Designing an antibody against a DUF465 protein

The target is a DUF465 domain-containing protein from an Acidobacteriota bacterium, and the sequence used may be a single domain of it. The binder is an antibody Fv that meets it along a helical surface. Nothing here is measured experimentally: structures and binding effects alike are computational predictions.

Target sequence: MAMSVLIGETEAREQLMASNEEFRRLAAEHQVYAEQLEKLTHRSHLSEEEKLQEITLKKKKLMLKDQMYSIVQRHRRQAEVQSR

Starting design: VH: QVQLVQSGAEVKKPGASVKVSCKASGYGFTSSPISWVRQAPGQGIEWMGWIFLKTGITNYAQKVQGRVTMTTDRSTSTAYMDLRSLRSDDTAVYYCARLPPPGFTTTSKEYNKDVWGQGTTVTVSS VL: DVVMTQSPLSLPVTLGQPASISCRSSQSLELAGVLFGINWFQQRPGQSPRRLIYKGSKRDSGVPDRFSGSGSGTDFTLKISRVEAEDVGFYYCMQANYIPLTFGGGTKVEIK

Predicted structure:
């Protein structure tokens, strides 16, 4: 059955990191937003502008995660079709 | 702390092959790949490719594509770089390194730190 | 491939004087509005390289504060405010935004 032979998500992600420039850019952008978000969560007090920035960063990070997930799942199915 | 320890110096003749090892120690392999780079005498640094230690997935620089094979042994946490059909201009110090690649994340507080092997001198001469 | 062009190739300096090394990339190394994959390495004679600066301006732990990095877009600078004898060696910029990873040609810092 096709689903029982799909490569794992970890392997697929590493294949994409090795070979797919778009995926690498998405992963790098995700890391940039994650780091910016971490700086905000380390503060004891956030201004109203900083609270809005935090929400915006969370949304951007989620969008990138969803885009990467879609690419990973498509890659897993394509790798299964071409599997040797 | 992660350390990378490489095999010793090699002297080879043109047409031979060389296999350099790179043993990772400390807290094992991360999701970050190990890169191989080389530096010819008096020259800059050239990236040869990388390998993910967990899966063995590789990406080779185009200049060495077809002559290089990178592999791993997960049981010993060791990466290998095999360069074939050696020429005199392959004479260089070869390094394995964990370089800061784009998009890699780690949960370790040391996720940004580079780690380099000590280098392996490969001399190719008649 | 992203070309990293370093200048000068050789930089003789007097102890205690400043040194400045320039690096230019063929593509922007900004990602999401910030510098991301631009790094500076030091290689002392007979040693492996070690990173001094990452993300253009961030100093690695244990790196003396006389080293500083700056830049934006495609233009980057490494400065040593007061050169010491232990600073002799080669300095390389490197970009990690794109595969293949590419290094500048290097700058030899030496005491005159």
């Amino acid at each position: 059955m096709a689903m029982s032979v799909l490569i794992g998500e970890t392997e697929a992600r590493e294949q994409l990191m090795a070979s797919n420039e778009e995926f690498r850019r998405l992963a790098a952008e995700h890391q940039v937003y994650a780091e910016q978000l971490e700086k905000l969560t380390h503060r004891s007090h956030l201004s109203e502008e900083e609270k809005l920035q935090e929400i915006t960063l969370k949304k951007k990070k989620l969008m990138l995660k969803d885009q990467m997930y879609s690419i990973v799942q498509r890659h897993r199915r394509q790798a299964e079709v071409q599997s040797r | 702390q992660v350390q990378l320890v490489q095999s010793g110096a090699e002297v080879k003749k043109p047409g031979a092959s060389v296999k350099v090892s790179c043993k990772a120690s400390g807290y094992g392999f991360t999701s970050s790949p190990i890169s191989w780079v080389r530096q010819a005498p008096g020259q800059g640094i050239e990236w040869m490719g990388w390998i993910f230690l967990k899966t063995g997935i590789t990406n080779y620089a185009q200049k060495v594509q077809g002559r290089v094979t990178m592999t791993t042994d997960r049981s010993t946490s060791t990466a290998y770089m095999d360069l074939r059909s050696l020429r005199s201009d392959d004479t260089a110090v070869y390094y394995c390194a964990r370089l800061p690649p784009p998009g890699f994340t780690t949960t370790s507080k040391e996720y940004n730190k580079d780690v380099w092997g000590q280098g392996t001198t490969v001399t190719v001469s008649s | 491939d992203v070309v990293m062009t370093q200048s000068p190739l050789s930089l003789p300096v007097t102890l205690g004087q400043p040194a400045s090394i320039s690096c230019r990339s063929s593509q922007s190394l900004e990602l999401a509005g910030v510098l991301f994959g631009i790094n500076w390495f030091q290689q002392r004679p007979g040693q492996s390289p070690r990173r001094l600066i990452y993300k253009g301006s961030k100093r690695d732990s244990g790196v003396p504060d006389r080293f500083s990095g700056s830049g934006s877009g495609t233009d980057f600078t490494l400065k040593i405010s007061r050169v010491e004898a232990e600073d002799v060696g080669f300095y390389y910029c490197m970009q990690a935004n794109y595969i293949p990873l590419t290094f500048g040609g290097g700058t030899k810092v030496e005491i005159k």

Residues are numbered sequentially along each chain, not by a standard antibody scheme. At the start, heavy CDR-H2 lies against target Glu11, Glu14, Gln15 and Ala18, while CDR-H3 reaches Met17 and Gln31. The light chain covers target Arg24 and the stretch from Ala28 to Glu35.

1. What happens when heavy Ser31, in CDR-H1, becomes Gly? The mutation is predicted to be neutral, and the starting design stays. Either residue only grazes target Glu14, so the serine side chain probably contributes little.

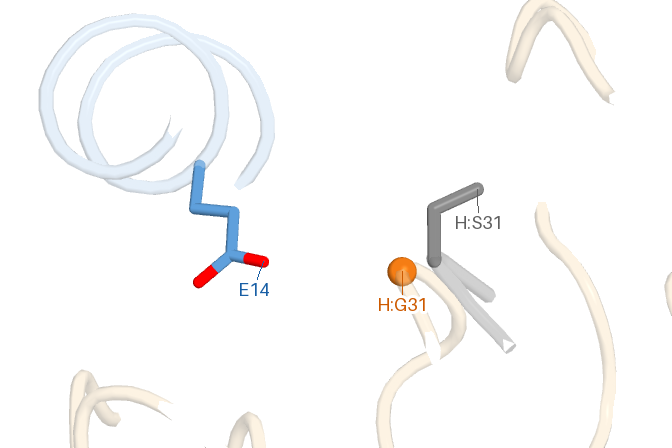
Heavy Ser31 to Gly near target Glu14, with the old side chain in gray, the new in orange and target residues in blue. The close-ups each come from a single predicted structure, whose polar contacts are dashed; some don't hold up in repeat predictions, and the text doesn't count them.

2. How do heavy Lys54 to Arg, heavy Pro101 to Tyr and light Ile99 to Leu fare together? They are predicted to be beneficial and become part of the best design so far. Arg54 forms a salt bridge with target Glu14, which lysine only brushed. In CDR-H3, where Pro101 had no steady contact, Tyr101 rests against target Met17 and Arg24 and hydrogen-bonds to the latter. Leu99, in CDR-L3, meets Arg24 as isoleucine did. The added contacts plausibly explain the gain, though no single mutation can be credited.

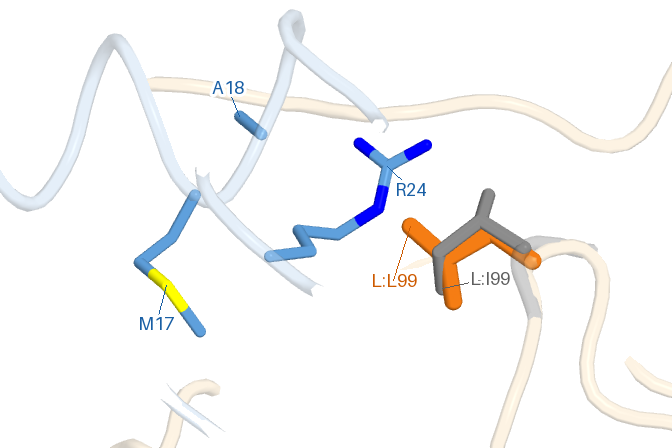
Light Ile99 to Leu with target Met17, Ala18 and Arg24.

3. What about heavy Pro102 to Gln, heavy Ser108 to Thr and light Tyr98 to Pro? This set is predicted to be strongly deleterious and is dropped. The variant cannot be placed reliably on the target. Beforehand, Pro102 sat against target Ala28, Tyr98 skimmed Glu21 and Ser108 had no steady partner. Proline restricts the backbone, so removing one and adding another may reshape both CDR3 loops.

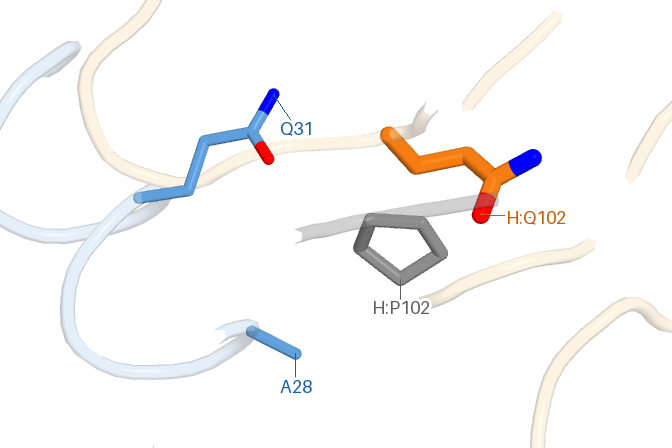
Heavy Pro102 to Gln, laid onto the earlier design's pose, with target Ala28 and Gln31.

4. How does CDR-L1 respond to light Leu31 to Met and light Ala32 to Leu? The pair is predicted to be beneficial, and both carry forward. Leu31 had only a glancing touch, whereas Met31 settles against target Ala28, Glu29 and Val32. Leu32 keeps alanine's contacts with target Val32 and Tyr33 and adds Glu29. Fuller coverage of this largely nonpolar patch is the likely reason.

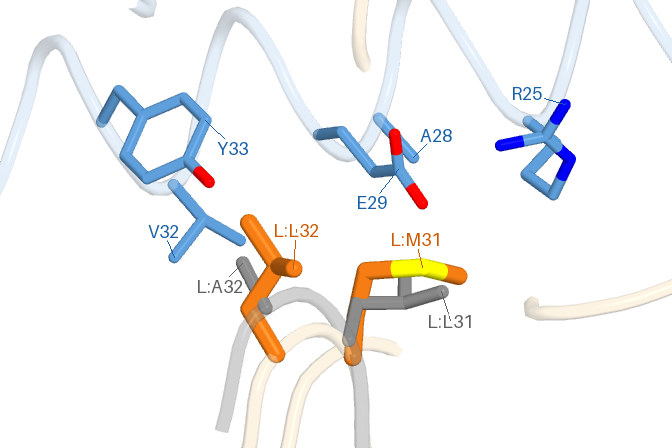
Light Leu31 to Met and Ala32 to Leu with target Ala28, Glu29, Val32 and Tyr33.

5. What does heavy Ile57 to Met do in CDR-H2? Its effect is predicted to be deleterious, so isoleucine stays. Ile57 touches target Glu11, Glu14 and Gln15, but methionine retains only Gln15. A side chain that branches near the backbone seems to fit this spot better than a long, flexible one.

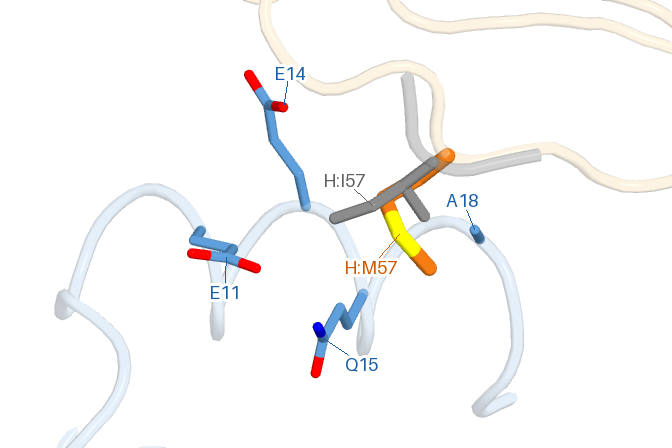
Heavy Ile57 to Met with target Glu11, Glu14, Gln15 and Ala18.

6. What follows from heavy Phe52 to Tyr with light Met31 to Tyr? The combination is predicted to be severely deleterious and is discarded. No trustworthy binding arrangement emerges. Phe52 lay against target Glu14, and Met31 against Ala28, Glu29 and Val32. The added hydroxyl or the bulky new ring could crowd the interface, but the trial cannot separate them.

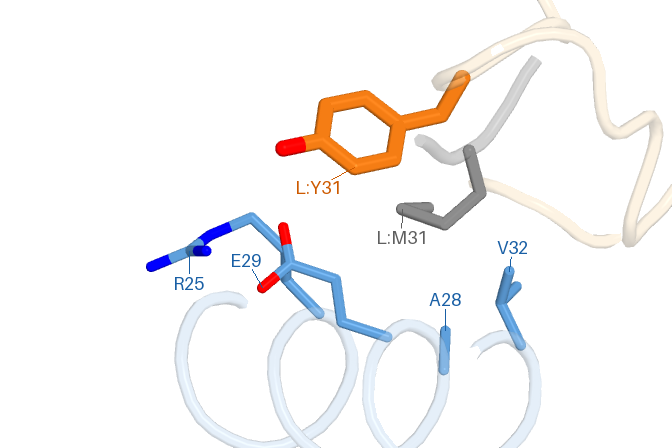
Light Met31 to Tyr, laid onto the earlier design's pose, with target Ala28, Glu29 and Val32.

7. How does the design take heavy Ile57 to Leu, heavy Asn59 to Tyr and light Leu99 to Ile? The result is predicted to be strongly deleterious, and none is kept. Leu57, like methionine before it, holds only target Gln15. Tyr59 gives up asparagine's hydrogen bond to the backbone of target Ala18 and hardly reaches that residue. Ile99 still meets Arg24, so the losses in CDR-H2 are the likelier cause.

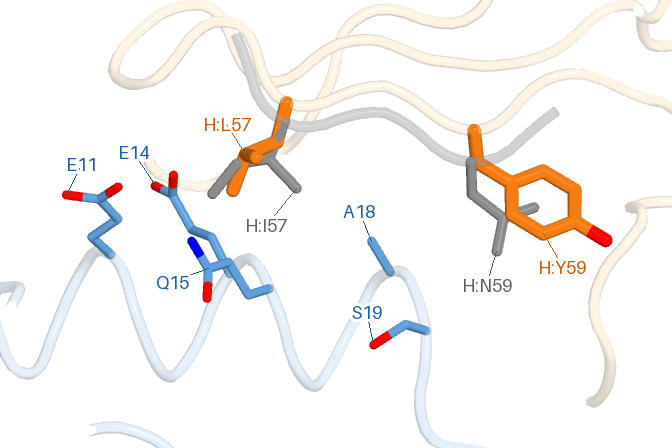
Heavy Ile57 to Leu and Asn59 to Tyr with target Glu11, Glu14, Gln15 and Ala18.

8. What comes of heavy Thr55 to Ser and light Met31 to Val? Together they are predicted to be beneficial, giving a new best design so far. Ser55 keeps threonine's contact with target Glu11 and its hydrogen bond to Glu14. Val31 covers target Ala28, Glu29 and Val32 as methionine did. These unchanged contacts do not explain the gain.

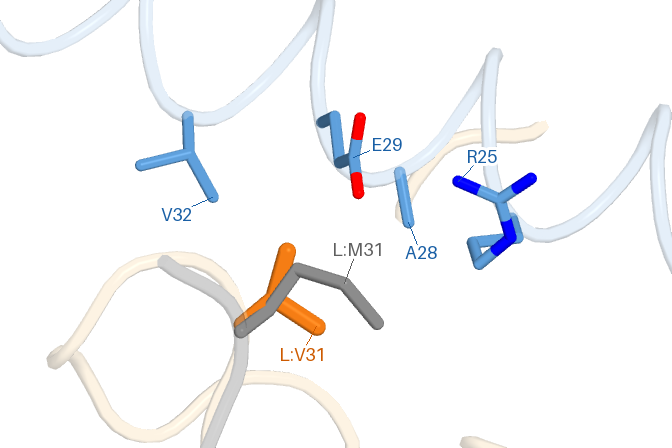
Light Met31 to Val with target Ala28, Glu29 and Val32.

9. What is the effect of heavy Ser55 to Asp, light Phe36 to Leu and light Lys55 to Phe? The trio is predicted to be deleterious and is set aside. Asp55 loses the hydrogen bond and puts a negative charge beside target Glu11 and Glu14. Light Phe55, in CDR-L2, touches target Glu35 but cannot form lysine's salt bridge. Leu36 preserves the contacts with target Ala28, Gln31 and Val32. A poorer charge match probably matters, even though heavy Arg54 and light Lys58 gain salt bridges.

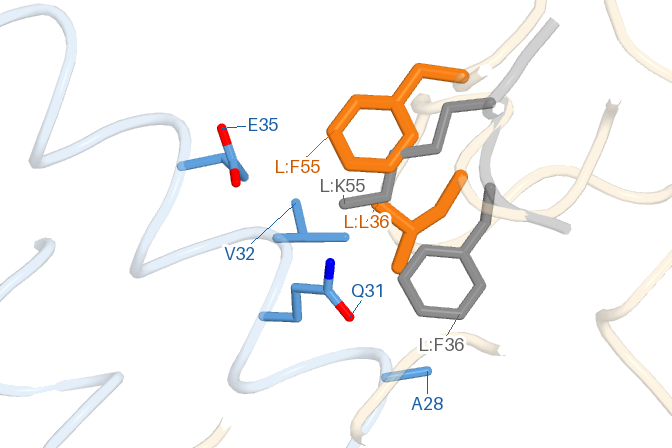
Light Phe36 to Leu and Lys55 to Phe with target Ala28, Gln31, Val32 and Glu35.

10. Do heavy Gly103 to Ser and heavy Thr107 to Asp change the picture? They are predicted to be neutral and are not adopted. Ser103 loses glycine's backbone hydrogen bonds to target Arg13 and Gln31. Asp107 brings a like charge near target Glu38, where threonine had no steady contact. New contacts may offset these costs: heavy Phe104 meets target Ala27, and light Lys58 pairs with Glu35.

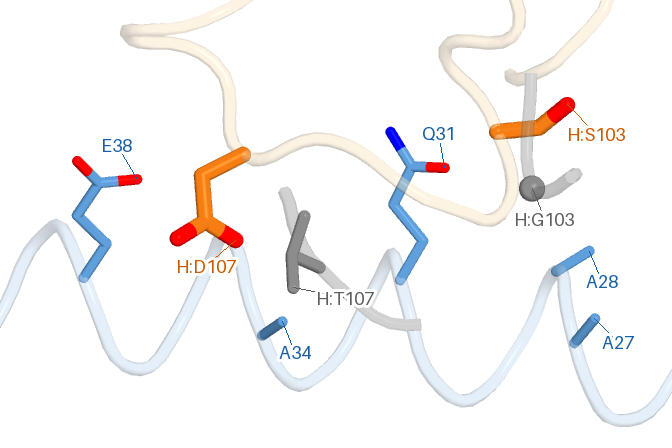
Heavy Gly103 to Ser and Thr107 to Asp with target Ala27, Gln31 and Glu38.

11. Where do heavy Ser108 to Tyr, light Phe36 to His and light Leu99 to Asn lead? The set is predicted to be deleterious, leaving the best design so far unchanged. His36 gains a hydrogen bond to target Gln31 but loses Val32, and Asn99 retains only a faint touch on Arg24. Tyr108, like serine, finds no steady partner. Trading nonpolar contact for polar groups is a plausible cost.

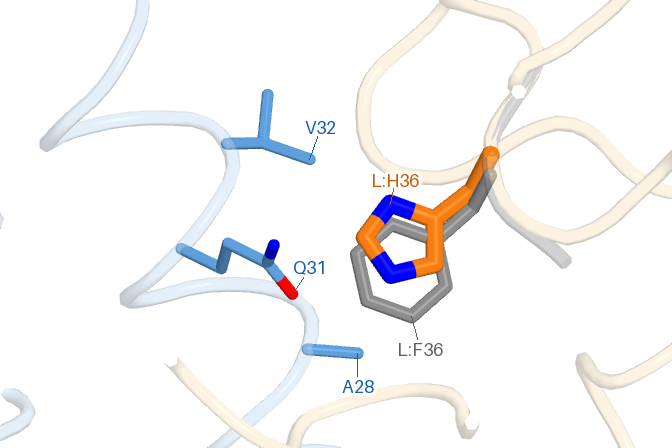
Light Phe36 to His with target Ala28, Gln31 and Val32.

12. What does light Leu101 to Tyr do in CDR-L3? This mutation is predicted to be beneficial and is carried forward. Neither residue steadily touches the target, but the contacts of CDR-H3 change. Heavy Pro102 gains target Ala28 and heavy Phe104 gains Arg13 and Met68, while heavy Tyr101 loses Arg24 and heavy Gly103 loses its bond to Gln31. The tyrosine may act indirectly, by repositioning that loop.

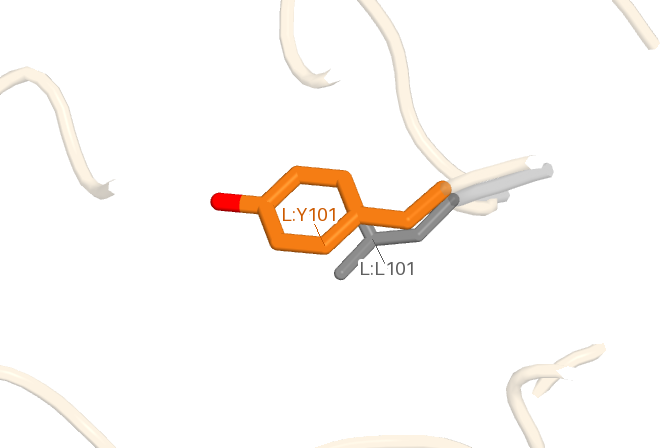
Light Leu101 to Tyr, with no target residue close enough to be drawn.

13. How does heavy Ser108 to Leu compare? It is predicted to be neutral, so serine remains. Leucine lies against target Gln31 and Glu35, whereas serine only skimmed Glu38. Nonpolar contact with these polar residues apparently adds little.

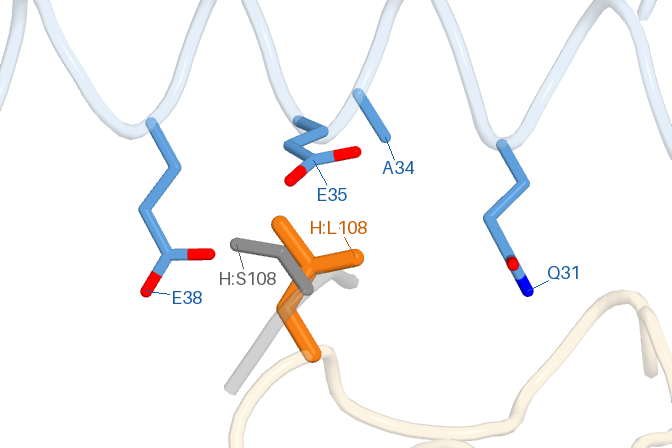
Heavy Ser108 to Leu with target Gln31, Glu35 and Glu38.

14. What happens with heavy Phe52 to His and heavy Pro102 to Leu? The pair is predicted to be deleterious and is not retained. The binder shifts on the target. His52 keeps target Glu14 and adds Ala18, but Leu102 loses proline's close fit against Met17 and Ala28. Heavy Ser55 and Ile57 let go of Glu14, and heavy Phe104 of Met68. These losses seem to outweigh the gains, which include a salt bridge from heavy Arg54.

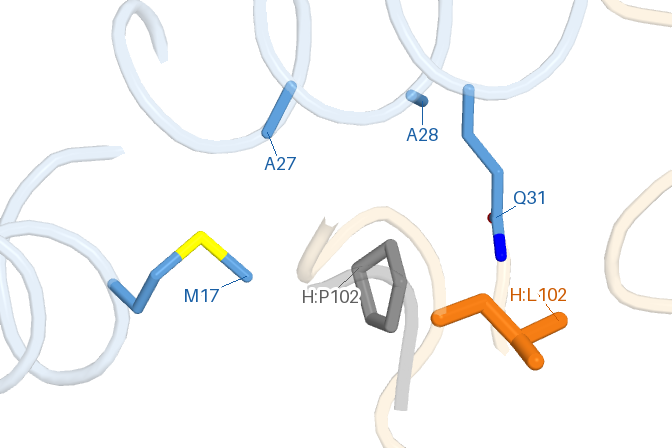
Heavy Pro102 to Leu with target Met17, Ala27, Ala28 and Gln31.

15. What results from heavy Phe52 to Leu, heavy Tyr101 to Ala and light Leu99 to Ala? The outcome is predicted to be strongly deleterious, and all three are rejected. The modelled binder finds no dependable position. The original side chains met target Glu14, Met17 and Arg24 respectively, and shrinking them all probably removes too much contact surface.

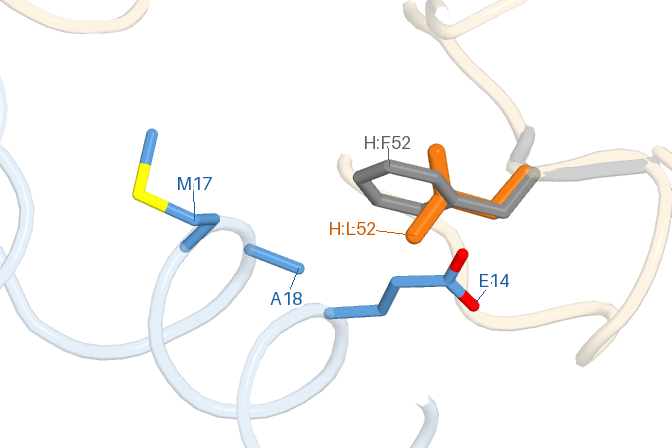
Heavy Phe52 to Leu, laid onto the earlier design's pose, with target Glu14, Met17 and Ala18.

The best design overall comes from trial 12. It is predicted to be far better than the start, with a confidently modelled interface. It carries heavy Arg54, Ser55 and Tyr101, and light Val31, Leu32, Leu99 and Tyr101.

Final design: VH: QVQLVQSGAEVKKPGASVKVSCKASGYGFTSSPISWVRQAPGQGIEWMGWIFLRSGITNYAQKVQGRVTMTTDRSTSTAYMDLRSLRSDDTAVYYCARLPYPGFTTTSKEYNKDVWGQGTTVTVSS VL: DVVMTQSPLSLPVTLGQPASISCRSSQSLEVLGVLFGINWFQQRPGQSPRRLIYKGSKRDSGVPDRFSGSGSGTDFTLKISRVEAEDVGFYYCMQANYLPYTFGGGTKVEIK

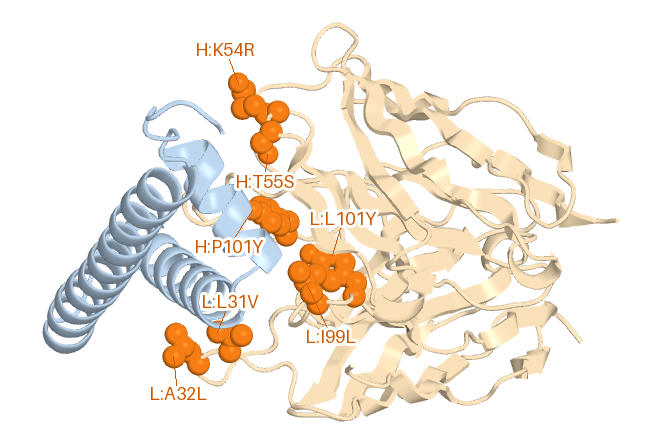
The final complex, with the target in pale blue, the binder in pale orange and side chains that differ from the start as orange spheres.

So what does this target want? Around target Glu14, Gln15 and Ala18, the predictions favor branched Ile at heavy 57, flanked by aromatic Trp50 and Phe52 and by hydrogen-bonding Ser55 and Asn59. Target Arg13, Met17, Ala28 and Met68 are met by the rings of heavy Tyr101, Pro102 and Phe104, with light Tyr101 apparently helping indirectly. The patch from target Ala28 to Tyr33 suits nonpolar light Val31, Leu32, Val34 and Phe36. Light Leu99 covers target Arg24, and light Lys55 and Lys58 supply positive charge for Glu35.

The predictions disfavor Met at heavy 57. From combined mutations, and so less certainly, they also argue against acid near target Glu11 and Glu14, losing light Lys55, replacing heavy Phe52, Asn59 or Pro102, and making the nonpolar contact residues polar or cutting them back to alanine.